# Side-chain changes at the interface of a minibinder with *Paenibacillus* HPr

The target was an HPr family phosphocarrier protein from *Paenibacillus*. Its site combined a hydrophobic helical patch with a more polar loop and the beginning of another helix. The binder was a 93-residue helical miniprotein. All structures were computed, and the effect of each change was inferred from prediction rather than measured.

Target sequence: METEVIIHNPLGIHSRPAGAVMKMAALFPCDVRLIKADKEANGKSIVSILALEMNYGDKVVLKTSGEREEEALRQIGAVLSAVFE

Starting binder: SKEIEELERLFEKAKSPYEKIEIIEEFVKKYGKKLARFLKHLFVSVVLNEFDDIEEKKKVIRKYRDSIGLTKNDKRLFQGKEDAKELIEAFND

The two are predicted to dock like this:
């Protein structure tokens, strides 16, 4: 399954939000991928997430594939679009 | 890049957050100018997300800030709602 998410964090997805994305993705057995333009990240890898350099206003495609993929899409998507202060 | 892929592989094998920090330190020595910003963000992410105890976070910051290459301008990397003030103070010690 896949959906498009807009990054609303003013400082992007680093440090605290990146950890939250990884931790949520780790709760699910399915594959989790994050795509920005030509780049891909493993949503269960903090190194990969940070290397994607998700910034405020970026369009990011979230892909989940496997067991519980629909629930994973909703919950990880919510974390990606959330605002962290 | 090959450096980021190797770092990811090493992180997957690490058995503790301290091992991850040691890996970051070694990458700073090898690639500091090239990867400086990325490695600083990665260090901060490990501190904030993989340690639960505020006193332990402070000890890690004090111990590793110089070898990671954190400067006064990098205090912003610890900003956030929780514990940010205490972590920034540890950075100044």
């Amino acid at each position: 399954m896949e959906t498009e998410v807009i990054i609303h964090n003013p400082l992007g997805i680093h440090s605290r939000p990146a950890g939250a994305v990884m931790k949520m993705a780790a709760l699910f057995p399915c594959d989790v991928r994050l795509i920005k333009a030509d780049k891909e990240a493993n949503g269960k890898s903090i190194v990969s997430i940070l290397a994607l350099e998700m910034n405020y206003g970026d369009k990011v495609v979230l892909k989940t594939s496997g067991e519980r993929e629909e629930e994973a899409l909703r919950q990880i998507g919510a974390v990606l679009s959330a605002v962290f202060e | 890049s090959k450096e980021i892929e190797e770092l990811e592989r090493l992180f997957e094998k690490a058995k503790s957050p301290y091992e991850k920090i040691e890996i970051i330190e070694e990458f700073v020595k090898k690639y500091g100018k090239k990867l400086a910003r990325f490695l600083k963000h990665l260090f901060v992410s490990v501190v904030l997300n993989e340690f639960d105890d505020i006193e332990e976070k402070k000890k890690v910051i004090r111990k590793y800030r110089d070898s990671i290459g954190l400067t006064k301008n990098d205090k912003r990397l610890f900003q956030g709602k929780e514990d940010a003030k205490e972590l920034i103070e540890a950075f100044n010690d």

On the target, the patch comprised Ile46, Val47, Leu50 and Ala51, bordered by Ser45, and the polar region included His14, Ser15 and Arg16. Each trial was made from, and compared with, the best binder up to that point, called the working design.

## The hydrophobic patch and the binder's supporting helices

Bearing Phe11Ile/Leu42Ser/Leu77Thr in trial 1, the binder was predicted to bind with about unchanged strength, and the starting design was kept. Binder Ile11 still lay against target Val47 but no longer reached Ile46. Binder Leu42 had covered target Ile46, Val47 and Leu50, whereas the small, polar serine only grazed the last two. Binder Phe38 gained contact with target Val47, which may have offset the lost packing.

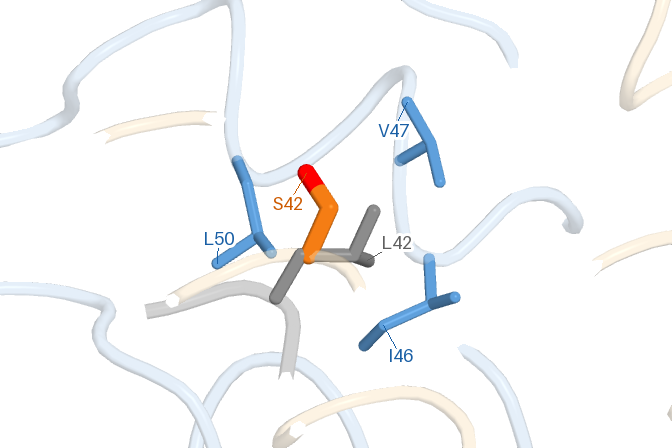
Leu42Ser beside target Ile46, Val47 and Leu50, with the old side chain gray, the new one orange and target residues blue. Here and below, any dashes link polar atoms that lie close in one sampled model; the discussion ignores those that don't recur across predictions.

After Glu8Lys/Leu42Met/Phe78Trp in trial 2, the binder likely bound far more loosely, and the changes were dropped. The model could not place it reliably. Binder Glu8 had hydrogen-bonded to target Ser45, and lysine, which reverses the charge and cannot accept such a bond, was one plausible cause.

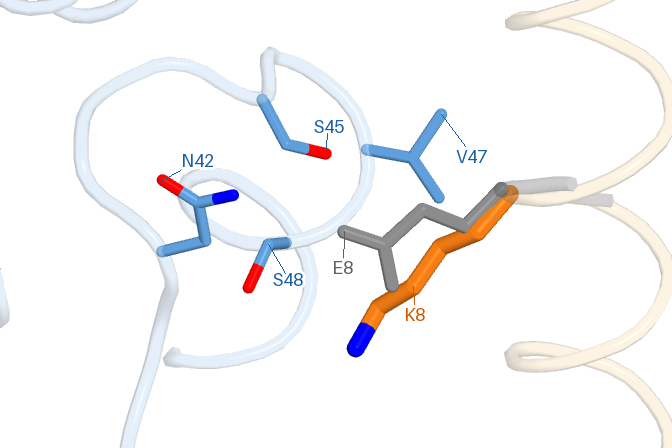
Glu8Lys with target Asn42, Ser45, Val47 and Ser48.

Trial 3 modeled Phe91Leu alone, which appeared to enhance binding and entered the working design. Neither residue at this position in binder helix 4 made steady contact with the target. The contacts therefore did not explain the gain, although the smaller side chain may have suited the binder's own packing.

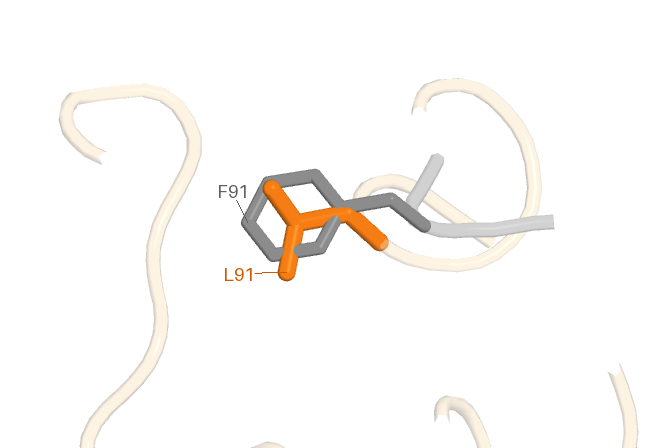
Phe91Leu, with no target residue close enough to be drawn.

Had Phe11Leu/Arg76Ser/Glu82Leu been adopted in trial 4, the target would have been held far more weakly, according to the model, which found no dependable binding arrangement. Of the replaced residues, only Phe11 had steadily touched the target, at Ile46 and Val47. Because isoleucine had been tolerated there, loss of the ring was an insufficient explanation, and the charged residues removed elsewhere may have mattered.

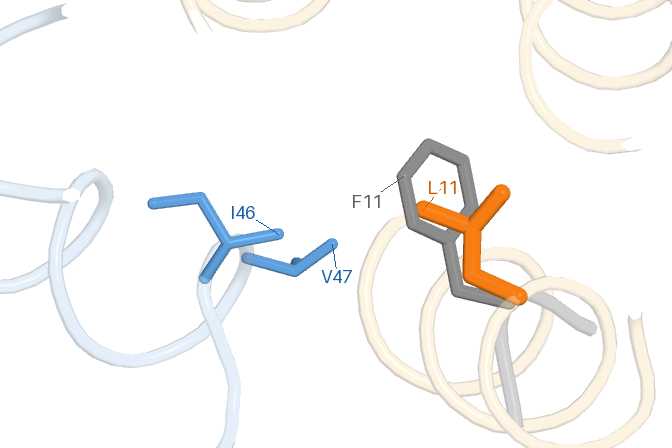
Phe11Leu next to target Ile46 and Val47.

## Binder helix 2, from the patch to the Ser15 loop

In silico, the affinity of the Ser45Asn/Leu77Asn/Gly80Lys variant of trial 5 fell far below that of the working design. Binder Ser45 had hydrogen-bonded to the backbone of target Ser15 and rested against Ile46, and asparagine did neither. Binder Asn49 also lost its hold on target Ser15, Gly19 and Lys23, suggesting that the larger residue had displaced this end of helix 2. The loop changes could also have contributed.

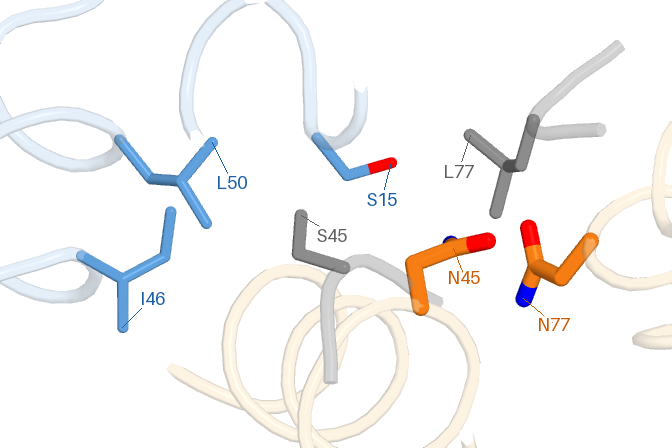
Ser45Asn and Leu77Asn near target Ser15, Ile46 and Leu50.

With Glu8Asp/His41Met/Lys57Ile in trial 6, the binder likely ranked above the working design, and all three changes were carried forward. The shorter Asp8 preserved the hydrogen bond to target Ser45. Binder His41 had only brushed target Leu50, whereas the flexible, nonpolar methionine settled against it; Ile57 stayed clear of the target. New contacts also joined binder Phe38 to target Val47, the Leu77 backbone to target Ser15, and Gln79 to target Leu11. Fuller coverage of the patch may have helped, but no change was isolated.

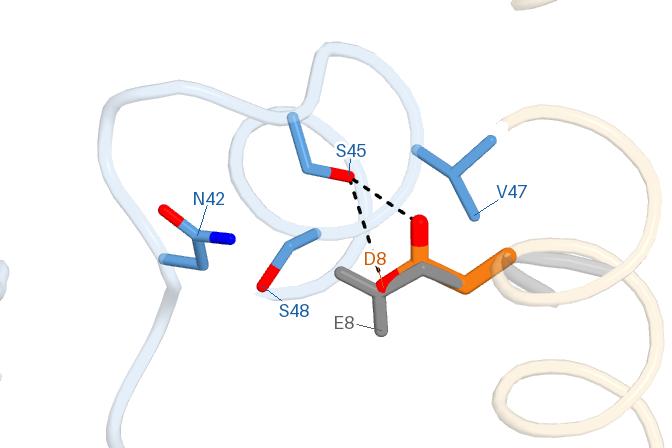
Glu8Asp with target Asn42, Ser45, Val47 and Ser48.

Carrying Met41Ile/Leu42Met/Leu48Met in trial 7, the binder was predicted to bind much less strongly, and the set was discarded. Ile41 still met target Leu50, but binder residues 11, 42 and 45 all lost their packing on target Ile46. The hydrogen bonds from binder Ser45 to target Ser15 and from the residue 48 backbone to target Arg16 also disappeared. Helix 2 thus seemed less well seated across both parts of the site.

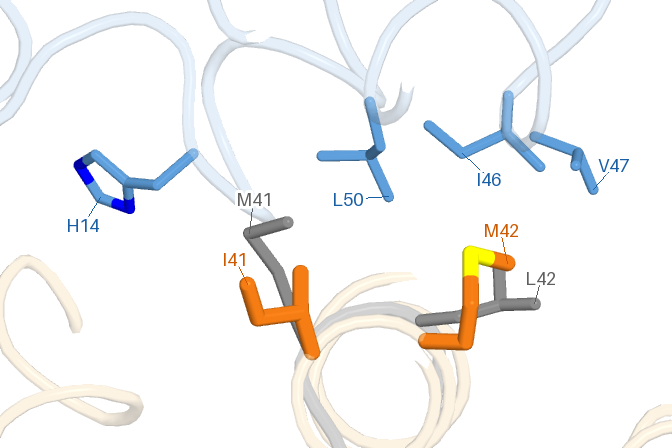
Leu42Met and Met41Ile against target His14, Ile46, Val47 and Leu50.

After Phe38Tyr/Met41Ile/Gln79Tyr in trial 8, the binder likely bound as before, and the working design stood. Tyr38 kept a ring against target Leu50 and Ala51, and its contact with Val47 became a hydrogen bond to that residue's backbone. Ile41 touched target His14 and Leu50, while Tyr79 took over the contact with target Leu11. Isoleucine at 41 was therefore unlikely to have caused the preceding decline by itself.

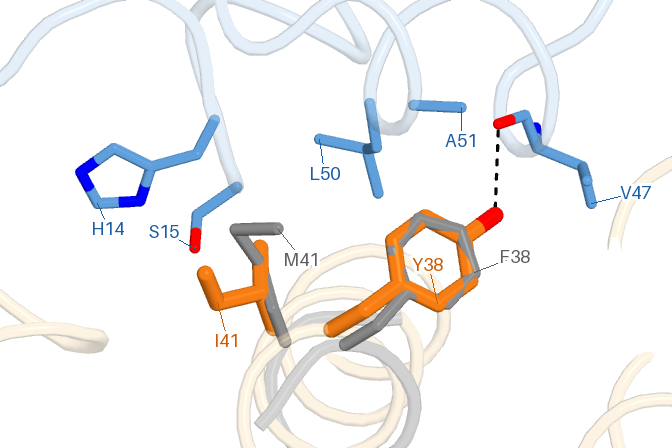
Phe38Tyr and Met41Ile with target His14, Ser15, Val47, Leu50 and Ala51.

Trial 9 modeled Asp8Gln/Phe38Met/Met41Phe, which appeared to impair binding severely and was not retained. Gln8 lacked the hydrogen bond to target Ser45, and Met38 reached only Leu50 of the patch that the ring had spanned. Phe41 gained contacts with target His14 and Ser15, but binder Ser45 and Asn49 both lost their bonds to the Ser15 backbone. The bulky ring may have shifted the helix, and new contacts elsewhere did not compensate.

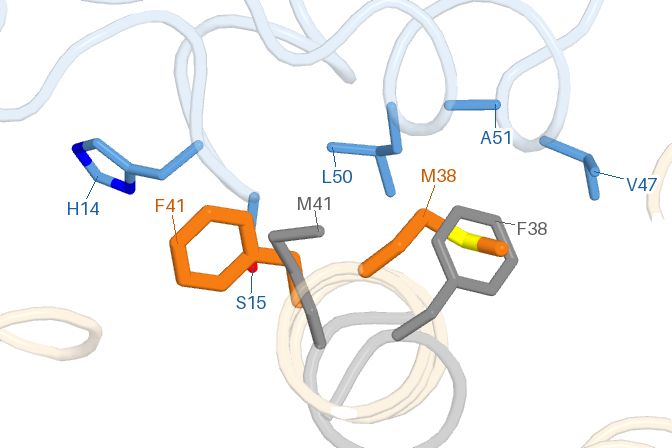
Met41Phe and Phe38Met with target His14, Ser15, Val47, Leu50 and Ala51.

Had Val44Ile/Ser45Ala/Gln79Ala been adopted in trial 10, the predicted hold on the target would have been about equally tight, so the working design remained. Ile44, like valine, only skimmed target Ser15, and Ala79 largely withdrew from target Leu11. Ala45 could not hydrogen-bond through its side chain but still fitted against target Ser15 and Ile46, while binder Asp83 gained a salt bridge to target Arg16. Alongside the asparagine variant, this suggested that small size mattered more at binder position 45 than the hydroxyl.

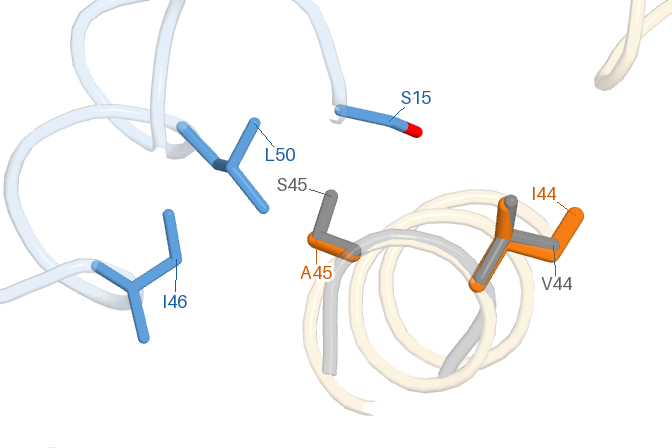
Ser45Ala and Val44Ile near target Ser15, Ile46 and Leu50.

## Contacts around Val47 and the binder's loop

In silico, the Leu7Phe/Asp8Val/Leu77Arg variant of trial 11 showed a steep decline in affinity and was set aside. No reliable complex emerged. Binder Leu7 and Asp8 had both lain against target Val47; phenylalanine may have crowded that spot, and valine could not replace the hydrogen bond to target Ser45. Arg77 also added positive charge to a loop facing target Arg16.

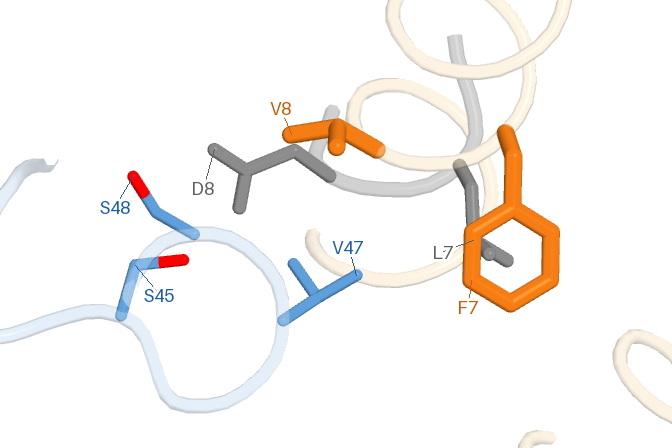
Asp8Val and Leu7Phe beside target Ser45, Val47 and Ser48.

With Leu42Ile/Leu48Tyr/Gln79Leu in trial 12, the binder likely ranked far below the working design, which was kept. Ile42 missed target Ile46, Tyr48 lost the backbone hydrogen bond to target Arg16, and Leu79 left target Leu11. Binder Met41 and Ser45 also gave up their respective packing on target Leu50 and bond to Ser15. Since reduced contact at 42 and 79 had been tolerated earlier, the large tyrosine was a reasonable, unproven suspect.

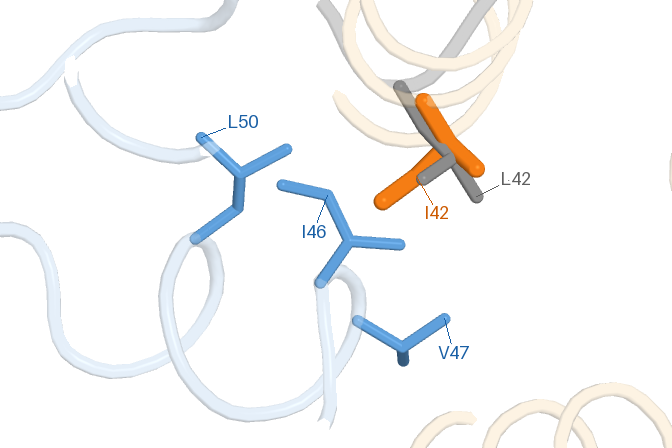
Leu42Ile against target Ile46, Val47 and Leu50.

Bearing Phe38Gln/Leu77Val/Lys81Phe in trial 13, the binder was predicted to bind far less strongly, and the changes were dropped. The polar Gln38 made no lasting contact where phenylalanine had covered target Val47, Leu50 and Ala51, and Val77 lost the backbone bond to target Ser15. Phe81 removed a positive charge near target Arg16 while still packing there, but any benefit was probably outweighed by uncovering the patch.

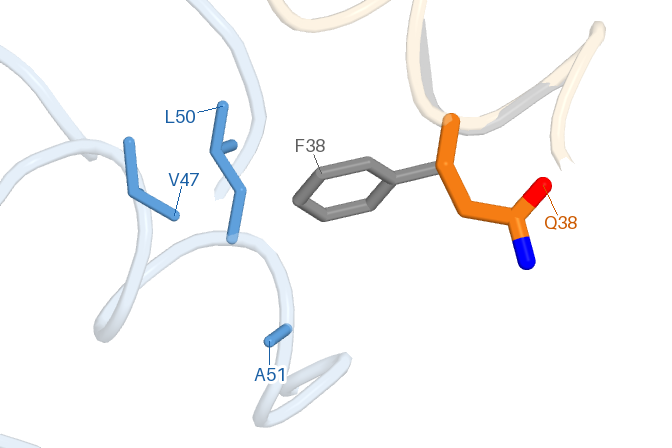
Phe38Gln facing target Val47, Leu50 and Ala51.

After Leu7Phe/Asp8Ala/Gly80Arg in trial 14, the binder likely bound much more loosely, with no trustworthy placement, and the variant was discarded. As in trial 11, a ring at binder position 7 accompanied loss of the acidic side chain at 8, so their effects could not be separated. Arginine also brought bulk and like charge to where Gly80 had lain just within reach of target Arg16.

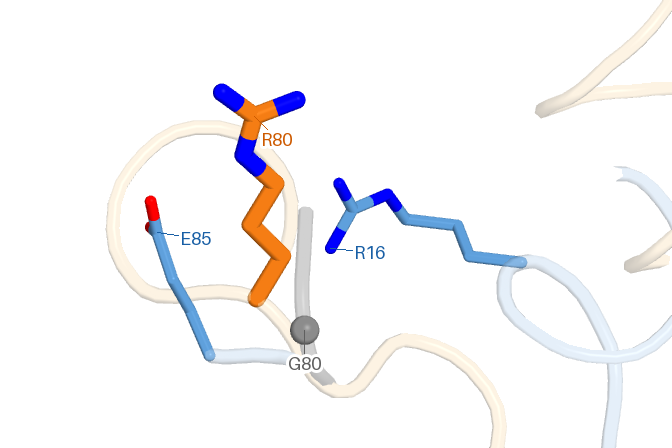
Gly80Arg near target Arg16 and Glu85.

## The two faces of the site, at Ser15–Arg16 and Leu50

Trial 15 modeled Val44Asp alone, which appeared to impair binding and was not kept. Aspartate formed a hydrogen bond to target Ser15, which valine had scarcely touched, while the binder lost the Leu77 backbone bond to Ser15 and the packing of Lys81 on target Arg16. The new bond may not have repaid the cost of partly shielding a charge from water.

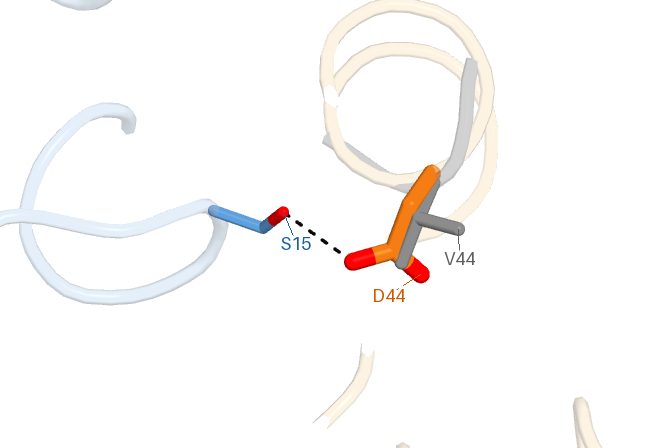
Val44Asp beside target Ser15.

Had Ile4Met/Phe38Trp/Leu42Ile been adopted in trial 16, the target would have been held far more weakly in the model, which settled on no convincing complex. Binder Ile4 had been at the margin of the patch, with Phe38 and Leu42 directly on it. Tryptophan may have been too wide for a space that accepted tyrosine, although Ile42 had also appeared in the weak variant of trial 12.

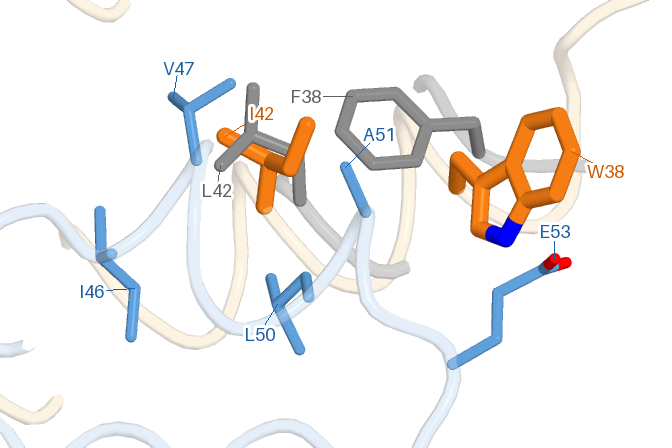
Phe38Trp and Leu42Ile with target Ile46, Val47, Leu50, Ala51 and Glu53.

In silico, the affinity of the Leu48Val/Ile88Asn/Asp93Asn variant of trial 17 improved over the working design, and all three changes were kept. Val48 retained the backbone hydrogen bond to target Arg16 and added packing on Ser15 and Arg16. Binder Gln79 gained a hydrogen bond to target His14 and contact with Pro17, although the Leu77 bond and Lys81 packing were lost. The compact valine may have allowed a closer fit, but indirect effects of Asn88 and Asn93, neither in steady contact with the target, could not be excluded.

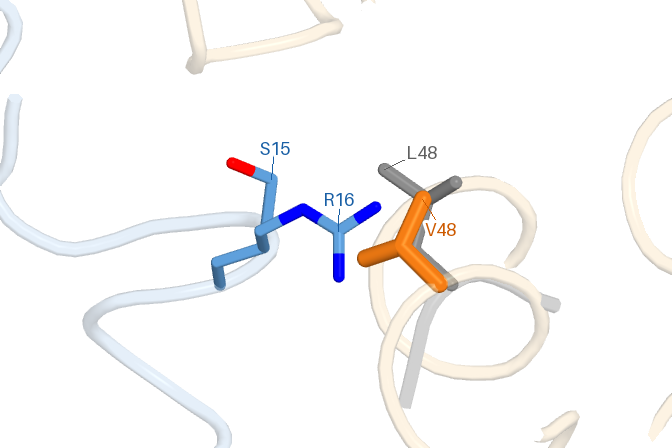
Leu48Val against target Ser15 and Arg16.

## The interface as a whole

The best design carried Glu8Asp/His41Met/Leu48Val/Lys57Ile/Ile88Asn/Phe91Leu/Asp93Asn. It had a confidently modeled interface and was predicted to bind far better than the starting design.

Final binder: SKEIEELDRLFEKAKSPYEKIEIIEEFVKKYGKKLARFLKMLFVSVVVNEFDDIEEIKKVIRKYRDSIGLTKNDKRLFQGKEDAKELNEALNN

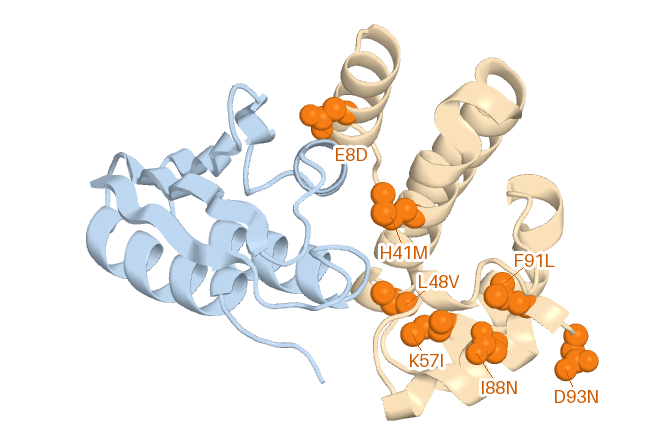
The final complex, with the target pale blue, the binder pale orange and side chains that differ from the start shown as orange spheres.

The predictions favored nonpolar cover for target Ile46, Val47, Leu50 and Ala51, supplied by binder Leu7, Phe11, Phe38, Met41 and Leu42. Phenylalanine or tyrosine suited position 38, and methionine or isoleucine suited 41, while a variant with smaller residues at 11 and 42 was tolerated. At the rim, an acidic residue at binder position 8 was favored opposite target Ser45.

Toward target Ser15 and Arg16, the predictions favored compact side chains: serine or alanine at binder position 45, valine at 48, and valine or isoleucine at 44. Binder Asn49, never changed, bonded to the target's Ser15 backbone, with Gln79 engaging target His14 and Asp83 pairing with target Arg16.

The predictions disfavored aspartate at binder position 44. More tentatively, because these changes came in groups, they argued against added bulk at 7, 45 and 48, phenylalanine at 41, methionine, glutamine or tryptophan at 38, loss of the acid at 8, and new positive charge in the loop facing target Arg16.